Scientist: The target is the toxin CcdB from Alphaproteobacteria: MAVFSVHRIRQTAQRVVVLQYPGLDTGPALMVAPLYPAEAKLELEVVTPRVEIGGEAFLVATHLMAAVHRGDLGAAETSLAAYEYPIAKAINRLFFGI

The starting design is an 82-residue minibinder: NFDFKRSYKHAQRLAKEIKEEEDEEEKEMLLSMLRAIAAYWAFVKNPEDPKKAVKLHQELASGKIKDPDKLLEILKKIGGLN

Computed backbone of the complex, before any changes:
Amino acid sequence: MAVFSVHRIRQTAQRVVVLQYPGLDTGPALMVAPLYPAEAKLELEVVTPRVEIGGEAFLVATHLMAAVHRGDLGAAETSLAAYEYPIAKAINRLFFGI
Amino acid sequence: NFDFKRSYKHAQRLAKEIKEEEDEEEKEMLLSMLRAIAAYWAFVKNPEDPKKAVKLHQELASGKIKDPDKLLEILKKIGGLN
């Protein structure tokens, strides 16, 4: 399972992105953040970066991240690796305020 | 290695912001950040058993805990901080 890959949760079809964990080797477990269609009411400064998937804007809701078992994820649908910088910035803001 | 002490100092600042915030929607968004920190800490502390992190997230997502000081207590317990 690659960092920044986008999947759906098998049970709910919710789109999620796999996040990078500094220094963590988790084996079967992954931290993911949900992706929601971009809406002003959901947007937080820095913490919910905007990304584009298939021409539609989504927010990466890092403040709603969760741990999931690898088996709960469907097949990879795309990658958000091009958004590494804004996602890393969101994670640093979330956990450290920087 | 994740710097739990540094992250906890930031969590304390978030808790202060939550206490001072008068807008309920903004307060709830700030609480979501604090809950995400707790979920991540639970995951890094028990990476071979992610069900503990999922269970904690579900308990926090219920919204019953609105007091940021109680969330800080949960973080201290997870992180083994004094």

Where do they meet?

Colleague: The binder's first helix lies against target R93 through G97. Its second covers a largely hydrophobic surface including target M31, H63, M65, L94 and F95, and its third reaches target strand residues A29, A66 and A67. All structures and outcomes here are computed, with no measured affinities behind them.

Scientist: What happens with binder swaps H10N and E48G?

Colleague: H10 hydrogen-bonds to the backbone of target R93, L94 and G97; loop residue E48 has no lasting contact. The pair is predicted to improve binding and becomes the running best. N10 bonds to the backbone of target L94 and F95, which may suit its compact amide, although G48 could contribute indirectly.

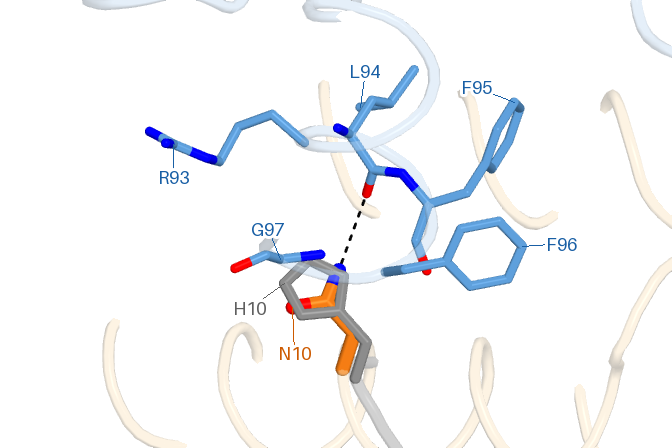
H10N beside target R93 through G97, with the old side chain gray, the new one orange and target residues blue. In every panel, a dashed line is a polar contact in that particular model; the text follows the consensus of the predictions, so the two can differ.

Scientist: And M29F with V44I, in the second helix?

Colleague: M29 rests against target L44, while V44 makes no consistent contact. This mutant scores far above the running best and replaces it. F29 meets target V47, T48 and H63, and binder S32 and I37 gain contacts with target H63 and L94, respectively. I44 finds no steady partner here. The ring may seat the helix better, but neither swap is isolated.

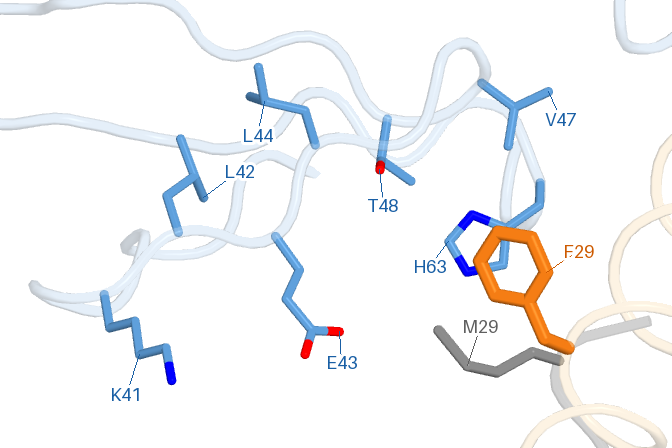
M29F near target L44, V47, T48 and H63.

Scientist: What about L14V with P50L?

Colleague: L14, in the first helix, grazes target L94; P50, in the third, touches target P28 and A29. Predicted binding is far weaker, with no reliable placement of the binder. Valine is less suited to helices and proline can shape a helix's start, so the fold may suffer.

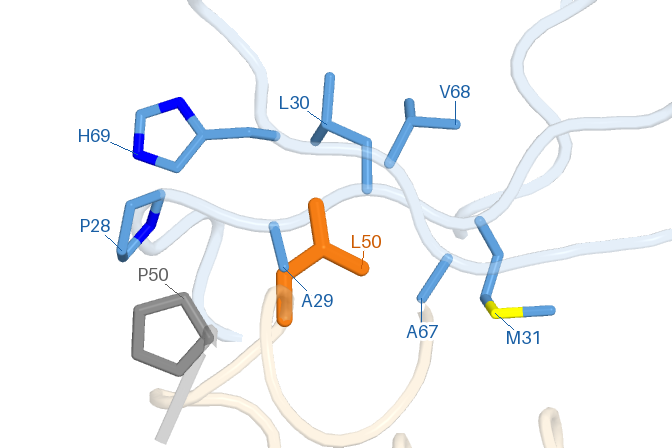
P50L overlaid on the earlier pose, near target P28 and A29.

Scientist: How do M33H and Y40H fare?

Colleague: Both sit in the second helix, M33 against target V47 and L94, and Y40 against target M31, M65 and F95. The pair is predicted to be very damaging. No convincing bound arrangement emerges, perhaps because polar histidines suit this greasy surface poorly.

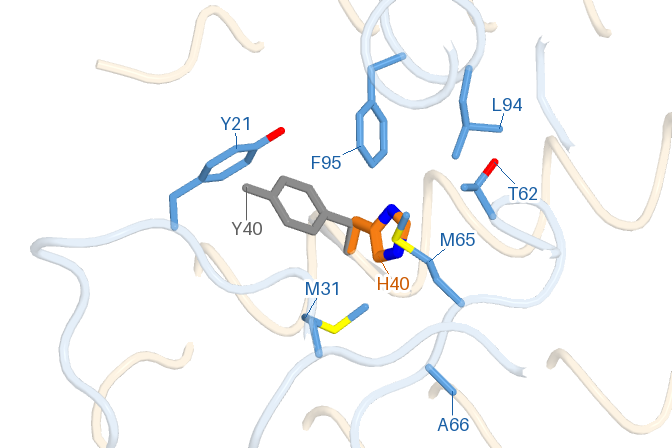
Y40H placed on the earlier pose, near target M31, M65 and F95.

Scientist: And F2W with S32T?

Colleague: F2, in the opening loop, lies against target F95 and F96, while S32 touches target H63. The mutant scores far below the running best, and its docking is uncertain. Either the larger ring or threonine's branch might crowd the interface.

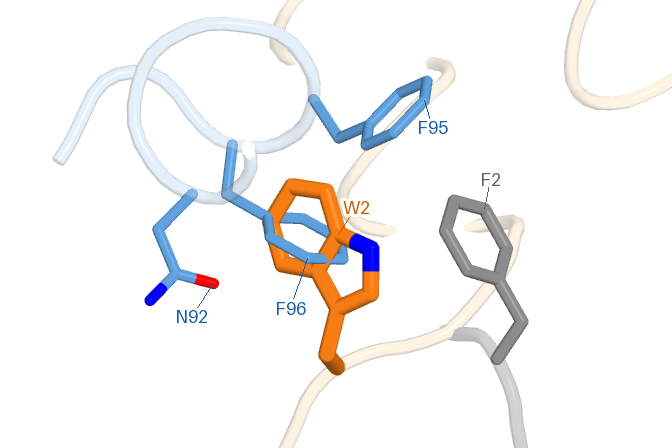
F2W superimposed on the earlier pose, beside target N92, F95 and F96.

Scientist: What does N10V do alone?

Colleague: N10 bonds to the backbone of target L94 and F95 and touches F95 and F96. The swap is predicted to impair binding. Valine still touches both phenylalanines but its side chain cannot hydrogen-bond, suggesting that those bonds matter.

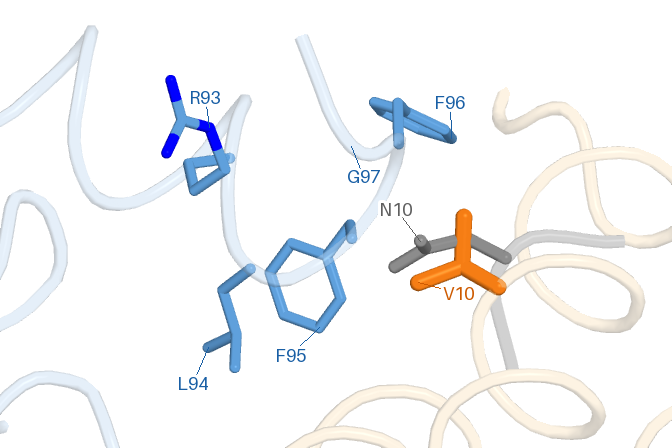
N10V beside target L94, F95 and F96.

Scientist: What about F29T with M33N?

Colleague: F29 contacts target V47, T48 and H63, and M33 contacts target V47 and L94. Together the swaps are predicted to destabilize the complex severely, leaving no trustworthy pose. Smaller polar side chains probably cover this hydrophobic patch poorly.

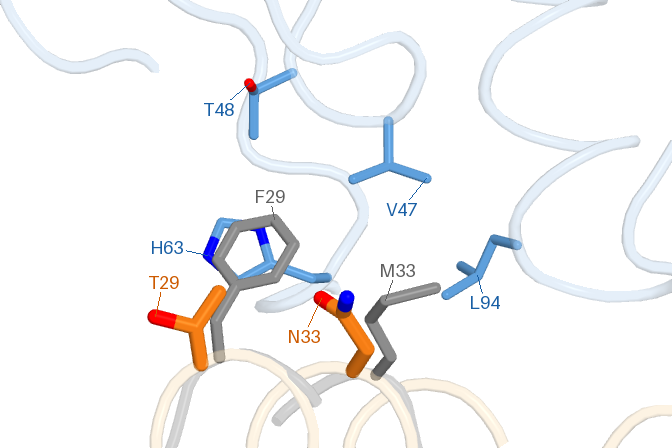
M33N and F29T overlaid on the earlier pose, near target V47, T48, H63 and L94.

Scientist: And H57S, in the third helix?

Colleague: H57 leans on target A66. Predicted binding is stronger, making this the running best. S57 touches target A67 and hydrogen-bonds to its backbone. Binder Q58 now bonds there too, and binder V54 reaches target H69. The small serine plausibly lets the helix settle against the strand.

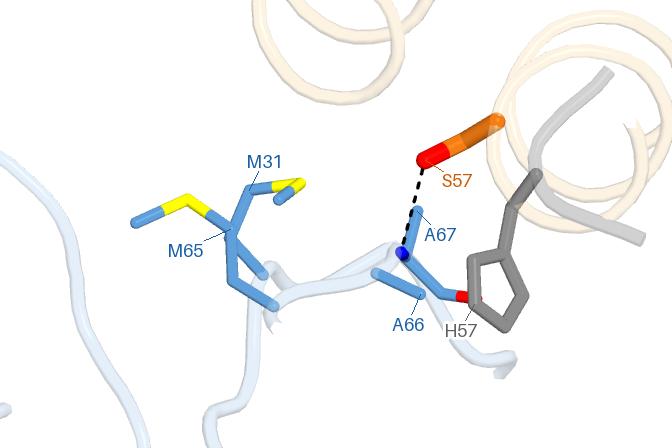
H57S near target M65, A66 and A67.

Scientist: How about D3Q with S32L?

Colleague: D3, in the opening loop, only brushes target F96; S32 sits against target H63. This mutant scores far below the running best. Q3 remains peripheral and L32 touches target H63 and L64, but binder F2 loses target F95 and F96, and N10 loses its bond to target F95. Leucine's bulk may shift the binder, though Q3 could instead disturb the loop.

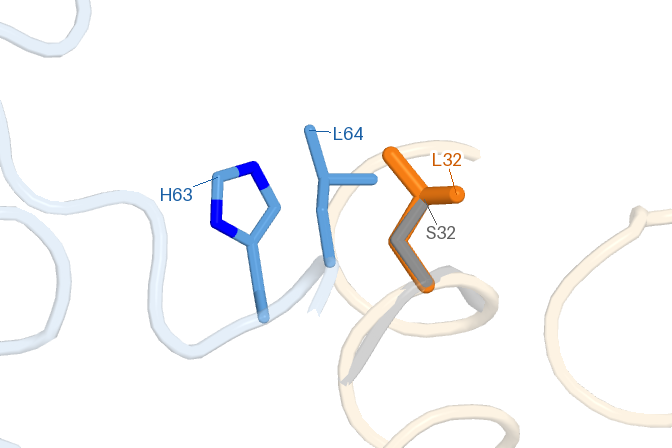
S32L beside target H63 and L64.

Scientist: What does S57F do?

Colleague: S57 holds the backbone of target A67 through its hydroxyl. The swap is predicted to impair binding greatly, and no dependable pose remains. Phenylalanine lacks that hydroxyl and is probably too bulky beside the strand.

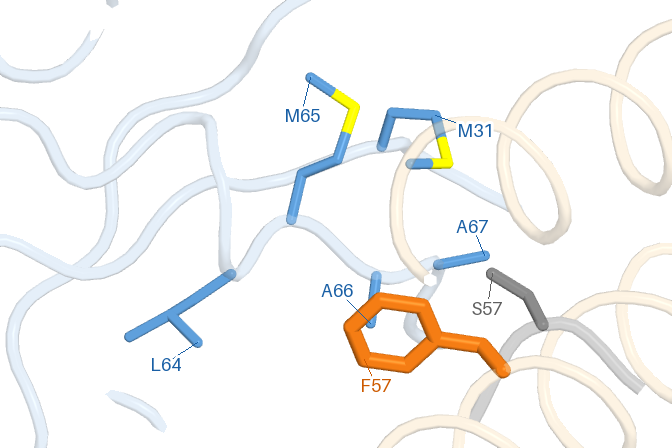
S57F placed on the earlier pose, near target M65, A66 and A67.

Scientist: And F29M with L75M?

Colleague: F29 now touches target L42, E45, V47, T48 and H63; L75, in the fourth helix, has no regular partner. The mutant scores level with the running best, which stays. M29 returns to target L44. Binder S32 loses target H63, but binder E26 also escapes the like-charged target E45, so effects may cancel. This cautions against crediting F29 alone for the earlier gain.

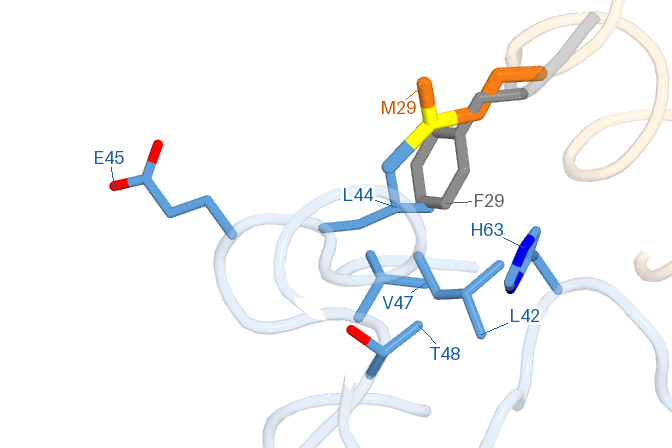
F29M among target L42, L44, E45, V47, T48 and H63.

Scientist: What about S57K with A61L?

Colleague: S57 bonds to target A67, and A61, a helical turn along, skims target M65 and A66. Predicted binding is much weaker, with no clear docking arrangement. Both swaps add bulk where space seems limited, so either could be responsible.

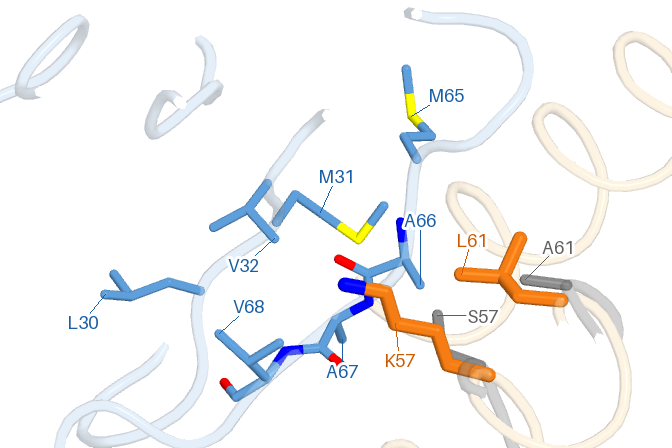
S57K and A61L superimposed on the earlier pose, near target M65, A66 and A67.

Scientist: And K51E with S57Y?

Colleague: K51, also in the third helix, lightly contacts target H69, while S57 has its bond to target A67. The pair is predicted to be highly damaging, and the binder cannot be placed reliably. Tyrosine may crowd the strand as phenylalanine seems to, though the charge reversal could contribute.

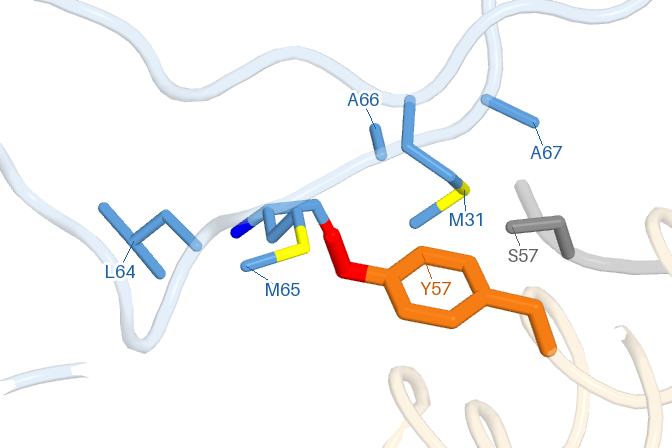
S57Y near target M65, A66 and A67.

Scientist: How do Y40F and L60M fare?

Colleague: Y40 nestles among target Y21, M31, M65 and F95; L60, in the third helix, has no persistent contact. The swaps are predicted to be tolerated, without gain, and are not kept. F40 retains those partners except M65, suggesting that the ring matters more than the hydroxyl.

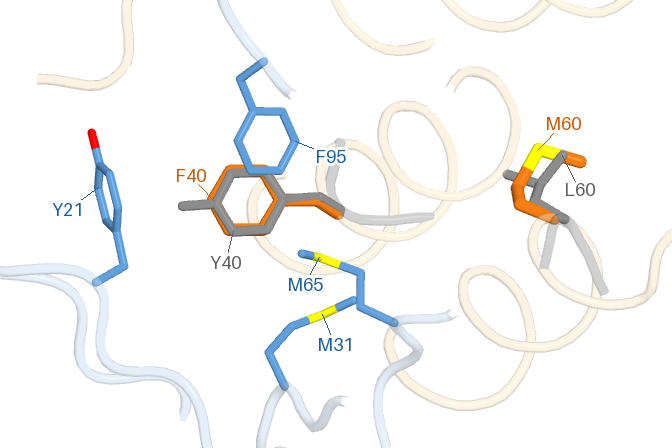
Y40F and L60M with target Y21, M31, M65 and F95.

Scientist: What about M33F?

Colleague: M33 currently touches target L94. Predicted binding is essentially unchanged, so methionine stays. F33 additionally reaches target V47 and H63, but binder F29 loses target T48 and binder S32 loses target H63. The ring seems mainly to redistribute the packing.

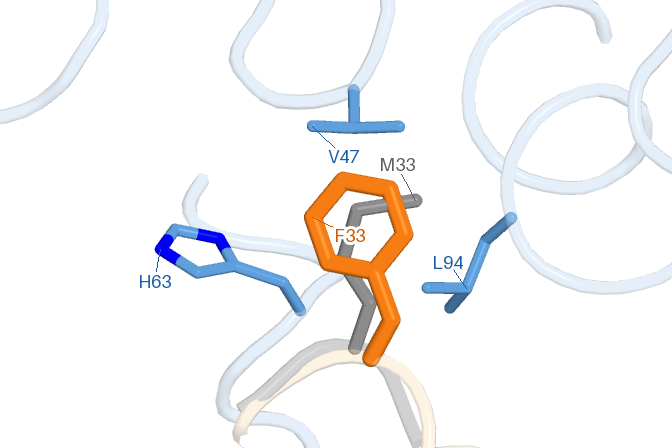
M33F beside target V47, H63 and L94.

Scientist: And S7T with Q58R?

Colleague: S7, in the first helix, bonds to the backbone of target F95 and touches F96; Q58 bonds to the backbone of target A67. The mutant scores far below the running best. R58 keeps its bond and adds a salt bridge to target D72, whereas T7 loses its bond and only grazes both phenylalanines. That loss is a plausible cause, though the swaps are not separated.

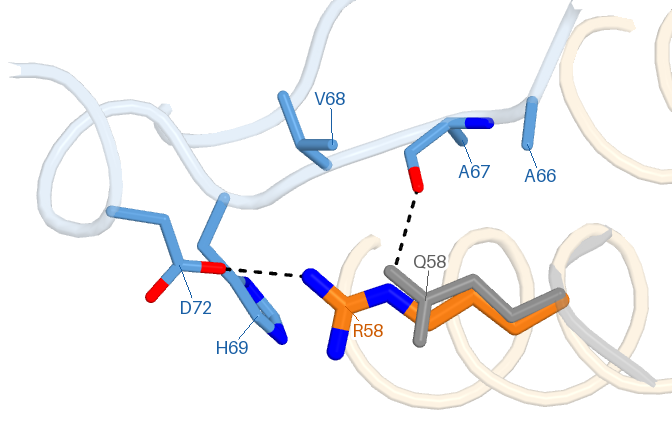
Q58R near target A67, H69 and D72.

Scientist: Which design is best overall?

Colleague: The one carrying H10N, M29F, V44I, E48G and H57S, which scores far above the start and has a confidently predicted interface: NFDFKRSYKNAQRLAKEIKEEEDEEEKEFLLSMLRAIAAYWAFIKNPGDPKKAVKLSQELASGKIKDPDKLLEILKKIGGLN

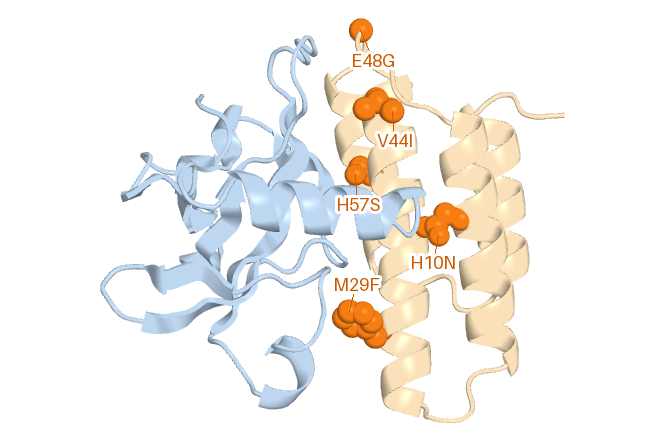
The final complex, with the target pale blue, the binder pale orange and side chains that differ from the start as orange spheres.

Scientist: So what does this target want from a binder?

Colleague: The predictions favor a hydrophobic center flanked by hydrogen bonds to the target's backbone. Centrally, binder position 40 accepts tyrosine or phenylalanine against target Y21, M31 and F95, while 29 and 33 each accept methionine or phenylalanine. Binder I37 and F43 add nonpolar contacts, though neither is varied.

On one flank, the predictions favor compact polar side chains, binder S7 and N10, at the backbone of target L94 and F95, with binder F2 alongside. On the other, they favor a small serine at 57, which joins binder Q58 in bonding to target A67.

The clearest things to avoid are bulk at 57 and losing the hydrogen bonds at 10. Paired swaps also argue, less directly, against polar replacements at 29, 33 and 40, larger residues at 32, and threonine at 7.